The surface this nanobody covered was mostly one face of a helix and the loop that follows it, a mix of acidic, small and hydrophobic side chains. It belongs to a RelE/ParE family toxin from a type II toxin-antitoxin system of Paratractidigestivibacter sp. Every structure and binding outcome here came from computation, with no experiment behind it.

Target sequence: MAFNVEVSNEFQANYIEASDYLVRCNESGKAVANLAADVEGLMHLLAEFPRMYPVREEESRKAGIELRATAAGRYILCYHVGEWTVHLYALRHQLPDPGAADWAALAGE

Starting nanobody: EVQLVESGGGLVQAGESLRLSCAASGSISDFSYAGWYRQPPGKQREGVAAITSGGDISYAESVKGRFAISKANAKNTVYLQMNSLRPEDTAVYYCKVSTGSDQYWGQGTQVTVSS

Computed backbone of the complex, before any changes:
Amino acid sequence: MAFNVEVSNEFQANYIEASDYLVRCNESGKAVANLAADVEGLMHLLAEFPRMYPVREEESRKAGIELRATAAGRYILCYHVGEWTVHLYALRHQLPDPGAADWAALAGE
Amino acid sequence: EVQLVESGGGLVQAGESLRLSCAASGSISDFSYAGWYRQPPGKQREGVAAITSGGDISYAESVKGRFAISKANAKNTVYLQMNSLRPEDTAVYYCKVSTGSDQYWGQGTQVTVSS
Repeated sequence: MAFNVEVSNEFQANYIEASDYLVRCNESGKAVANLAADVEGLMHLLAEFPRMYPVREEESRKAGIELRATAAGRYILCYHVGEWTVHLYALRHQLPDPGAADWAALAGE
Repeated sequence: EVQLVESGGGLVQAGESLRLSCAASGSISDFSYAGWYRQPPGKQREGVAAITSGGDISYAESVKGRFAISKANAKNTVYLQMNSLRPEDTAVYYCKVSTGSDQYWGQGTQVTVSS
């Protein structure tokens, strides 16, 4: 059973912000292209195997919705599995060694 | 251009096992993920199992504990071990590989499980 994959407004905003950040901080543009490829590949995979990755119990409890997540390069792609649809919920930077607390403090923005 | 050839299908009795193979041709050395899908008679194709390049594996709930997906990268081959087969597993089984932006499908192999 193939699921529809829907991109939430929050995910799209996260993706645009991530892409803009990578453009400002990356001289070659390779990081932006890699992010795009990682997200596209995950959309194809999750359409057929929406429960590929396990439920993130703690994050789900905090968000009030069942969330699953996986890496997309240096980012975490969070998604929710609905009845016939995978909802791309958020795209968040993995916490780098420097500035990890700052990233976590900005999670709601 | 990747061509996929499935093999190992056939007619078996309930409770028996089969092993499907999917040999990839062409020059693909790495793929983002590979999977097995099936189309039961008169129904839509459904995902059965997938394995990513990083080794993450997922199964459809109906086959968990009975089926096992694996791969041999050196042979460009993906396997599906099907144990404890049931009549409802009867379907045409398809192999799929993805290189990211490109999706490749095999022609399918018939699995028929008689009660």

Numbering runs sequentially along each chain and follows no antibody scheme. Each variant was compared with the template, meaning the best design up to that point.

In the starting model, the binder's Y33 in CDR1 rested on target L45, and framework Y37 lay against target E48 and F49. From CDR2, A50 met target F49, T52 met M52, D56 met Y53, and S58 touched both F49 and M52. In CDR3, Q103 sat against target H44.

Next to the template, the Y33→R variant was predicted to bind worse. The CDR1 tyrosine had covered target L45, and with arginine the complex could no longer be placed with confidence. An aromatic ring offers a leucine a broad nonpolar face, which a flexible, charged side chain probably could not replace.

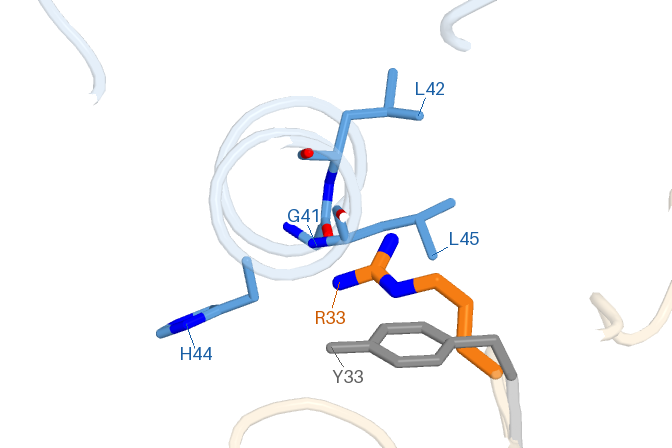
Y33→R overlaid on the earlier pose near target G41, L42, H44 and L45, with the old side chain gray, the new one orange and target residues blue. Each close-up shows one of several predicted models, with close polar atoms joined by dashes; the text goes by what most predictions agree on, which may be fewer bonds.

The binder with T52→F was predicted to underperform the template. This CDR2 threonine had leaned on target M52, while the phenylalanine version had no reliable pose. Aromatic rings often pair well with methionine, so size or shape seemed a likelier problem than hydrophobicity.

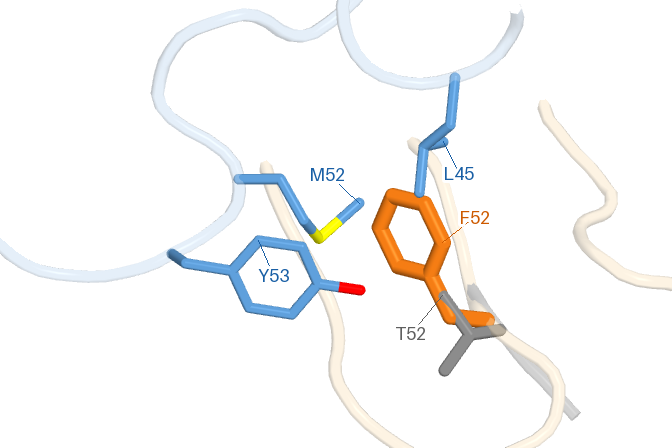
T52→F overlaid on the earlier pose, with target L45, M52 and Y53.

Relative to the template, T52→L made a poorer predicted binder. Leucine is smaller than phenylalanine, yet it too left the docking uncertain, with nothing dependable in place of the contact to target M52. It branches one carbon farther from the backbone than threonine does, which may have suited this spot badly.

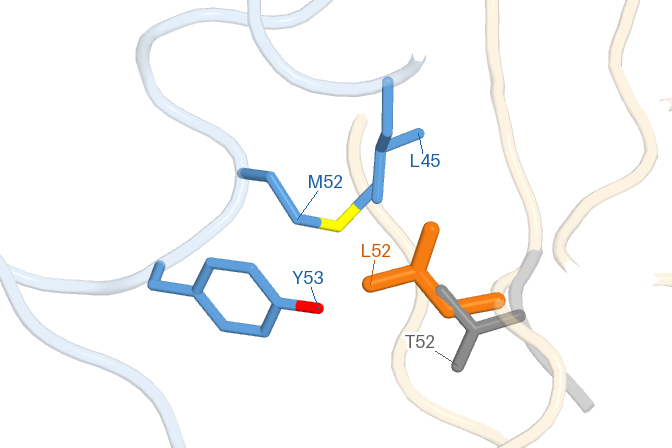
T52→L placed on the earlier pose beside target L45, M52 and Y53.

Beside the template, the D56→L variant came out weaker in predicted binding. The CDR2 aspartate had sat against target Y53, and the leucine variant gave no trustworthy complex. Leucine has a similar outline but no charge or hydrogen-bonding groups, so shape alone apparently was not enough.

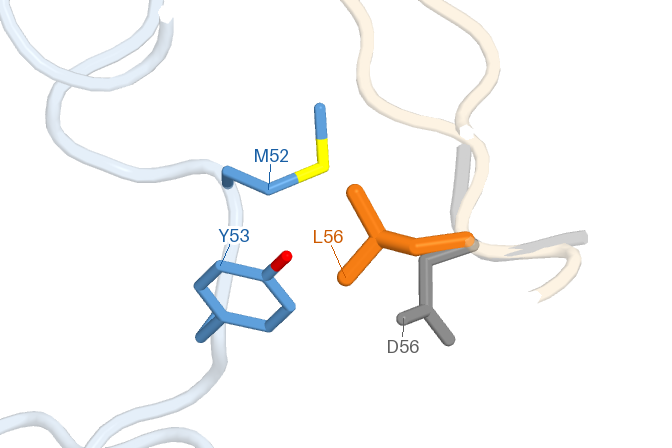
D56→L overlaid on the earlier pose, with target M52 and Y53.

The binder carrying G100→S fell short of the template in the prediction. This CDR3 glycine had only grazed target G41 and H44, and with serine the binding mode became uncertain. Such a faint contact does not account for the loss, though giving up glycine's backbone freedom could have mattered.

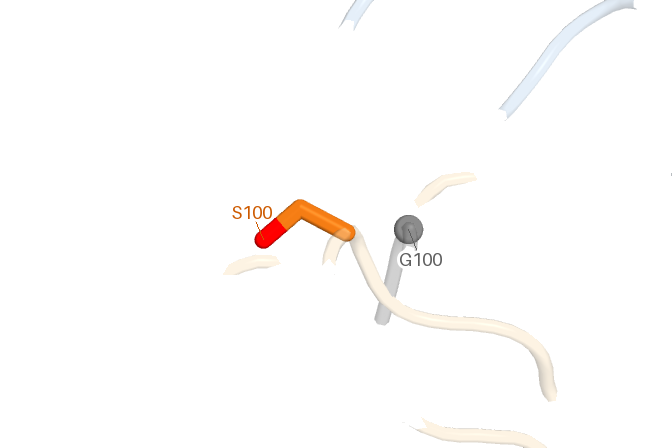
G100→S overlaid on the earlier pose, with no target residue close enough to draw.

Compared with the template, T52→Y gave a poorer modelled binder. Once more, threonine's contact with target M52 gave way to a complex that could not be placed reliably. Tyrosine brought back a hydroxyl, but at the far end of a large ring, which was consistent with a site wanting a compact residue.

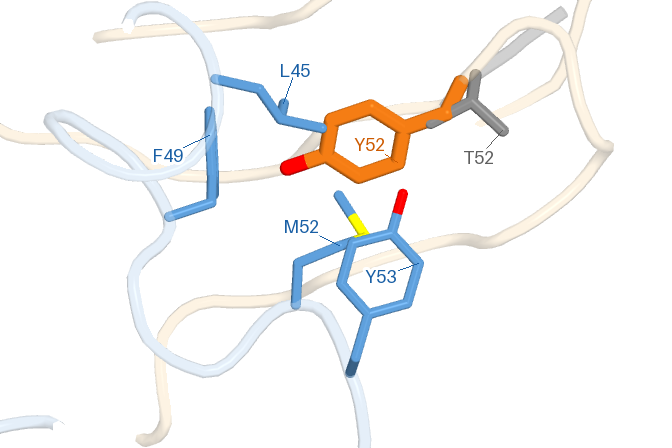
T52→Y placed on the earlier pose among target L45, F49, M52 and Y53.

Next to the template, the G100→Q variant was expected to bind less well. Glycine's light touch on target G41 and H44 was not replaced by any credible pose. Glutamine has more reach than serine, but a longer neutral side chain seemingly offered this part of the helix nothing useful.

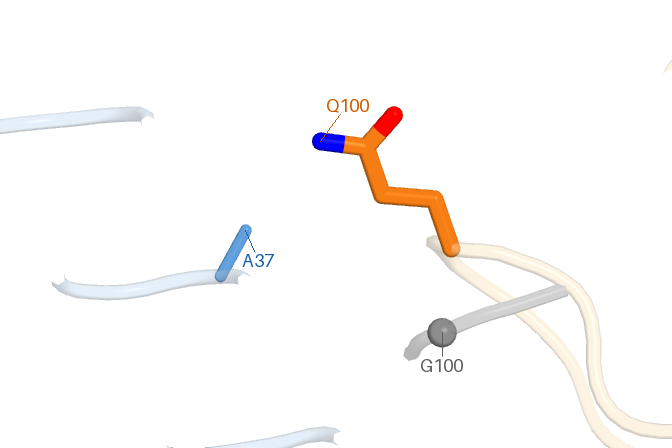
G100→Q overlaid on the earlier pose near target A37.

The binder with I57→L was predicted to trail the template. The CDR2 isoleucine had just brushed target M52, and its isomer left the docking unresolved. The contacts do not explain why so conservative a mutation hurt.

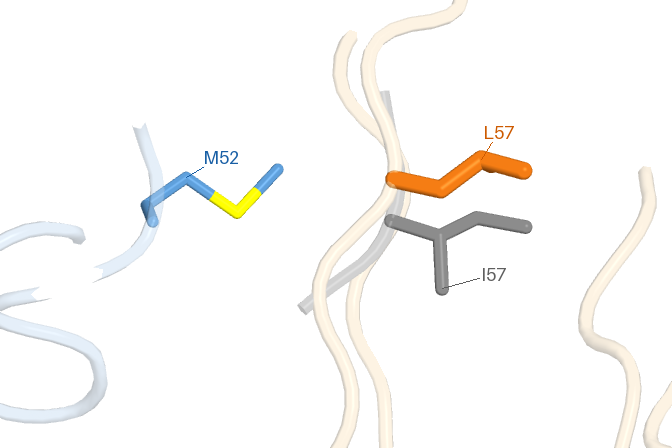
I57→L in close-up with target M52.

Relative to the template, G100→R made a better predicted binder. Where glycine had skimmed target G41 and H44, arginine lay against N34 and formed a salt bridge with D38. The binder's Q103 also gained a hydrogen bond to target H44. Arginine combines reach with a positive charge, which serine and glutamine lacked, and that plausibly suited the acidic helix in this pose. The variant became the template.

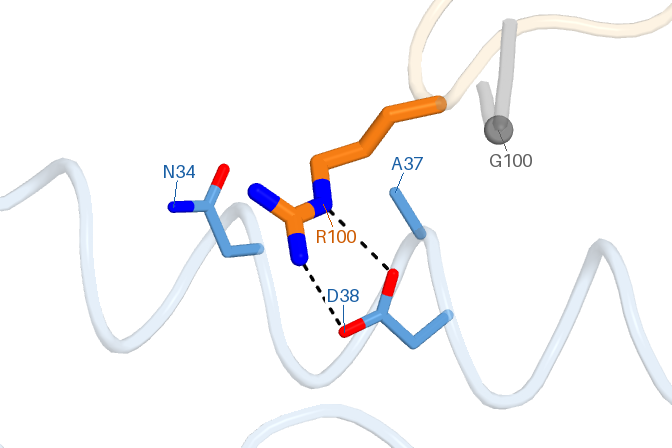
G100→R with the old binder overlaid on the new pose, beside target N34, A37 and D38.

Against this new template, the D56→N variant was predicted to bind far worse. Aspartate had been in contact with target Y53, whereas asparagine yielded no dependable pose. The two are almost the same size, so the lost charge or the altered hydrogen bonding was the natural suspect.

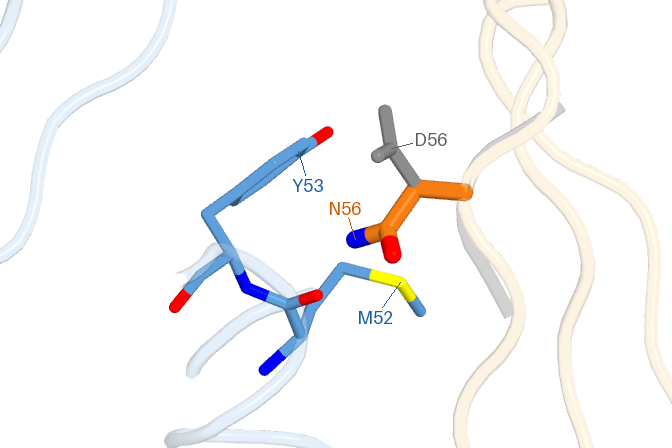
D56→N overlaid on the earlier pose, with target M52 and Y53.

The binder with S58→G was predicted to outbind the template. The CDR2 serine had pressed on target F49 and M52, while glycine only brushed those two and L45, and the whole nanobody shifted. Binder Y37 and A50 came away from target F49, and the backbone of binder G47 lost a hydrogen bond to target E48. In exchange, binder S32 settled on target A37 and E40, and Y33 added H44 to its contacts.

Removing a side chain probably let the nanobody seat itself better along the helix, so the gain seemed to arise away from the mutated site. S58→G was carried forward alongside G100→R.

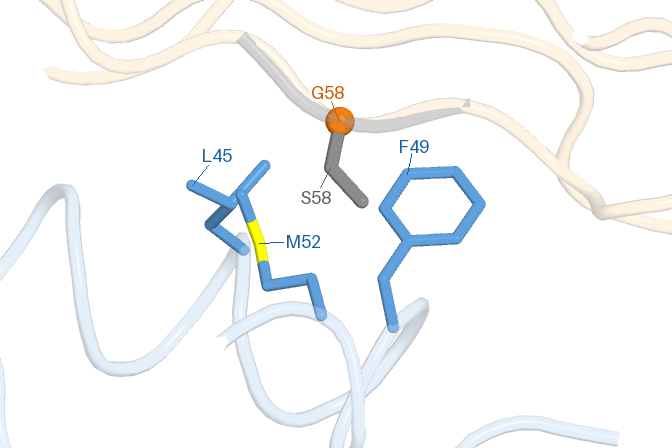
S58→G with the old binder overlaid on the new pose, near target L45, F49 and M52.

Relative to the updated template, a repeat of Y33→R made a far poorer predicted binder. The tyrosine now spanned target H44 and L45, and arginine again left no convincing complex. Losses in both poses suggested that the ring's packing was central to the interface.

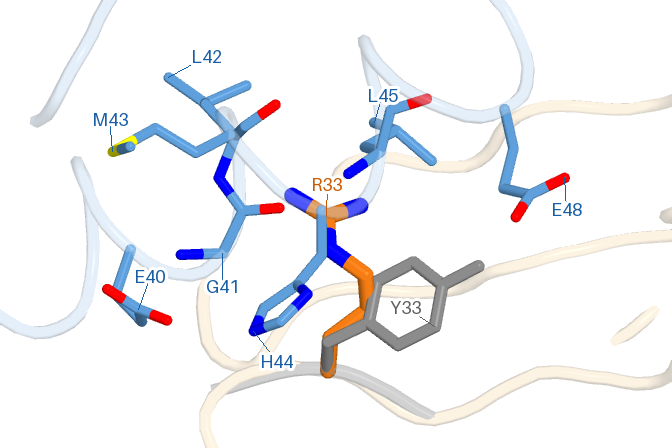
Y33→R overlaid on the earlier pose, with target E40, G41, L42, M43, H44, L45 and E48.

Next to the template, the G54→A variant was predicted to bind about equally well. Both glycine and alanine at this CDR2 position only skirted target D38. Binder S32 lost its contact with target A37, and D56 lost the hydrogen bond it had been making to target Y53, apparently at little net cost. The extra methyl earned nothing evident, and glycine stayed.

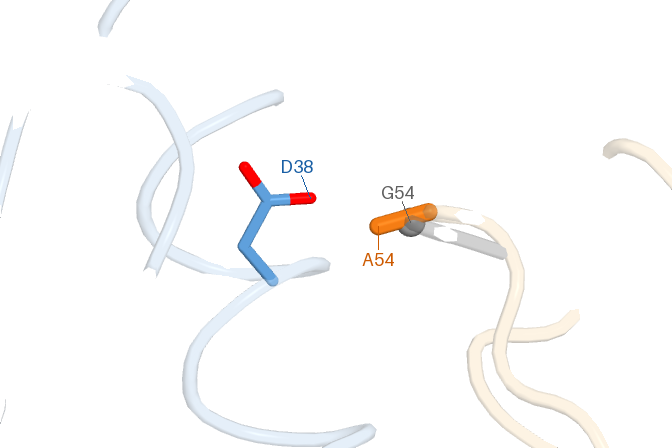
G54→A in close-up beside target D38.

The binder with S32→V outperformed the template in predicted binding. Serine in CDR1 had rested on target A37 and E40, and valine kept both while adding G41. Alanine and glycine leave a shallow, fairly nonpolar patch on a helix, and valine's two methyl groups likely filled it better than a hydroxyl could. This mutation joined the template.

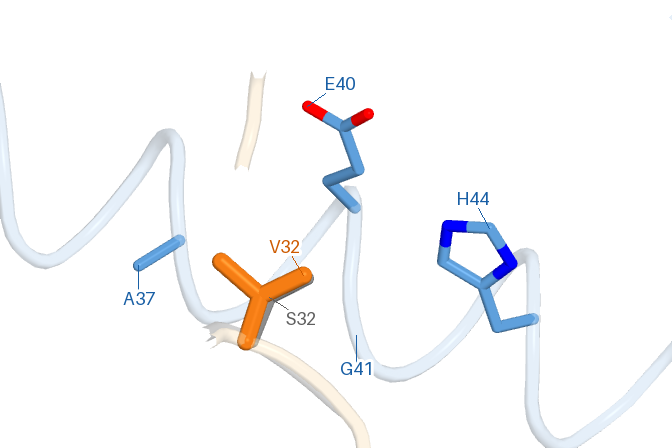
S32→V with target A37, E40, G41 and H44.

Compared with that template, D56→K gave a roughly equivalent predicted binder. In the shifted pose, aspartate lay against target L42 and hydrogen-bonded to Y53. Lysine kept L42, gave up the hydrogen bond and reached A71, so its long aliphatic stem may have made up the difference. A negative charge was evidently not required in this pose, but with no gain the aspartate was retained.

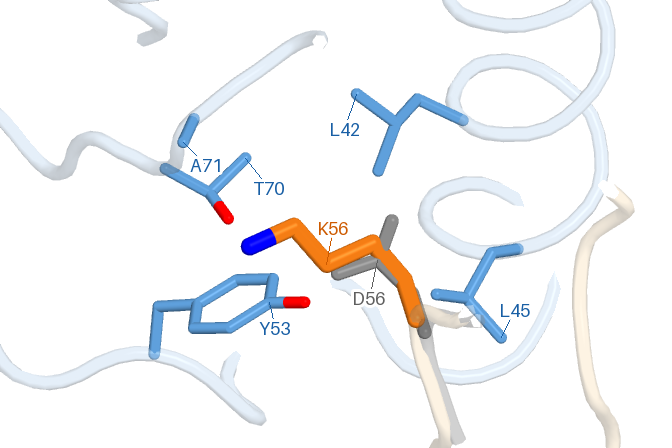
D56→K among target L42, L45, Y53, T70 and A71.

Beside the template, the D56→Q variant was predicted to bind worse. Glutamine held on to target L42 but had neither aspartate's hydrogen bond to Y53 nor lysine's contact with A71. It may have lost one interaction without gaining another. Leucine, asparagine and glutamine were all neutral, too, although the contacts did not show why either sign of charge should do better.

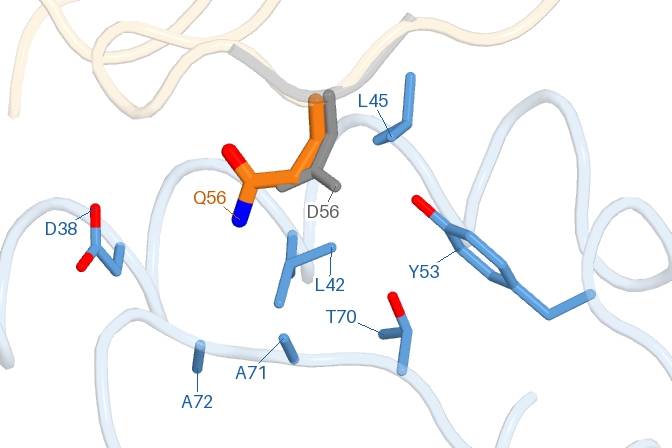
D56→Q with target D38, L42, L45, Y53, T70, A71 and A72.

The binder with R100→S was predicted to match the template, more or less. The CDR3 arginine by now formed its salt bridge with target E40, and serine merely brushed that residue. Exposed salt bridges often contribute little because water competes for both partners. Arginine may have mattered more before the pose shifted and CDR1 gained its extra contacts, but it stayed in the template.

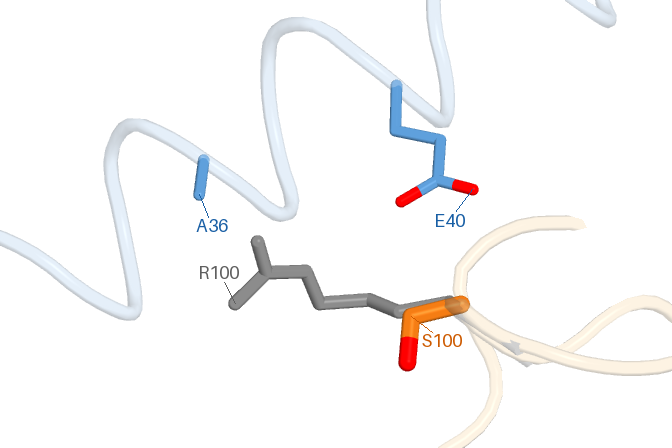
R100→S near target A36 and E40.

Relative to the template, S98→T made an essentially equivalent predicted binder. Either residue at this CDR3 position sat against target H44. Threonine preserves the small hydroxyl-bearing side chain, and its added methyl found no new partner, so serine was kept.

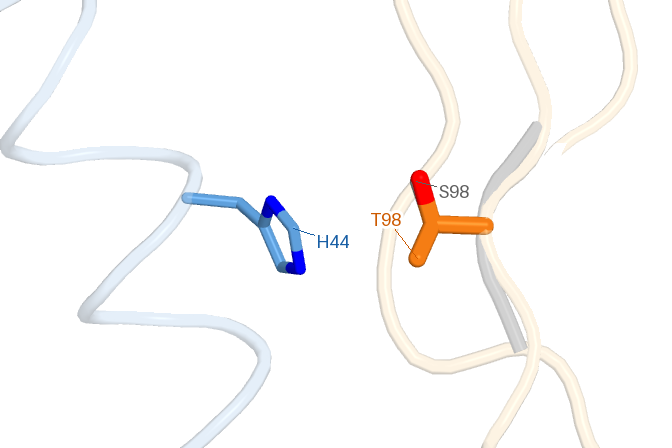
S98→T beside target H44.

Next to the template, the T52→I variant was expected to bind about as well. Threonine now lay on target G41 and L45. Isoleucine kept both and added L42, while binder D56 lost its own contact with that leucine, so the two changes may have cancelled. Isoleucine shares threonine's branching at the beta carbon, unlike phenylalanine, leucine or tyrosine. That could explain the tolerance, although those three were tried in the earlier pose. Threonine remained.

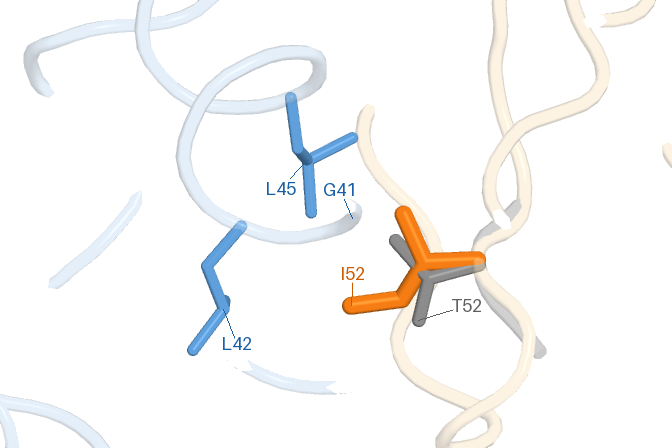
T52→I with target G41, L42 and L45.

The best design overall combined G100→R, S58→G and S32→V. It was predicted to bind far better than the starting nanobody, and its modelled interface was confident.

Final nanobody: EVQLVESGGGLVQAGESLRLSCAASGSISDFVYAGWYRQPPGKQREGVAAITSGGDIGYAESVKGRFAISKANAKNTVYLQMNSLRPEDTAVYYCKVSTRSDQYWGQGTQVTVSS

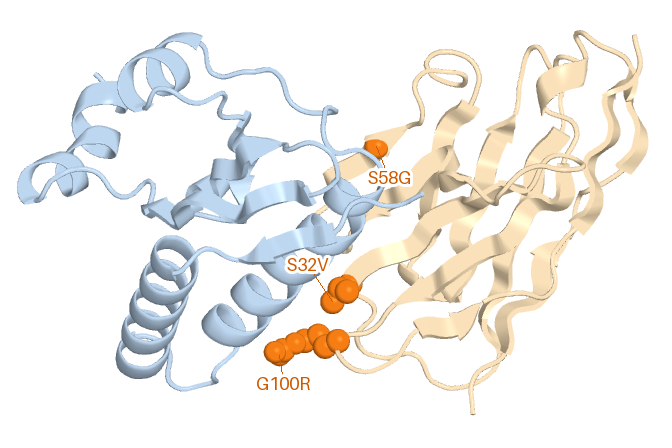
The final complex, with the target pale blue, the binder pale orange and the side chains that differ from the start as orange spheres.

What the predictions favored on this target was close packing along the helix from A37 to E48. In CDR1, that meant a small hydrophobic residue, V32, over target A37, E40 and G41, and the aromatic Y33 across target H44 and L45. In CDR2, they favored a compact beta-branched residue at 52, threonine or isoleucine, over target G41 and L45. Glycine at 58 was preferred to serine, even at the price of contacts with target F49.

Polar groups lined this core. Binder D56 touched target L42 and hydrogen-bonded to Y53, with lysine a comparable alternative. Framework Y37 hydrogen-bonded to target E48, though it was never varied, and serine or threonine at 98 served against target H44. R100 paired with an acidic residue on the helix, which helped in the early pose but looked dispensable in the final one.

The predictions argued most strongly against arginine at binder position 33 and asparagine at 56. They also disfavored leucine or glutamine at 56 and, at least in the starting pose, leucine or an aromatic ring at 52, leucine at 57, and serine or glutamine in place of glycine at 100.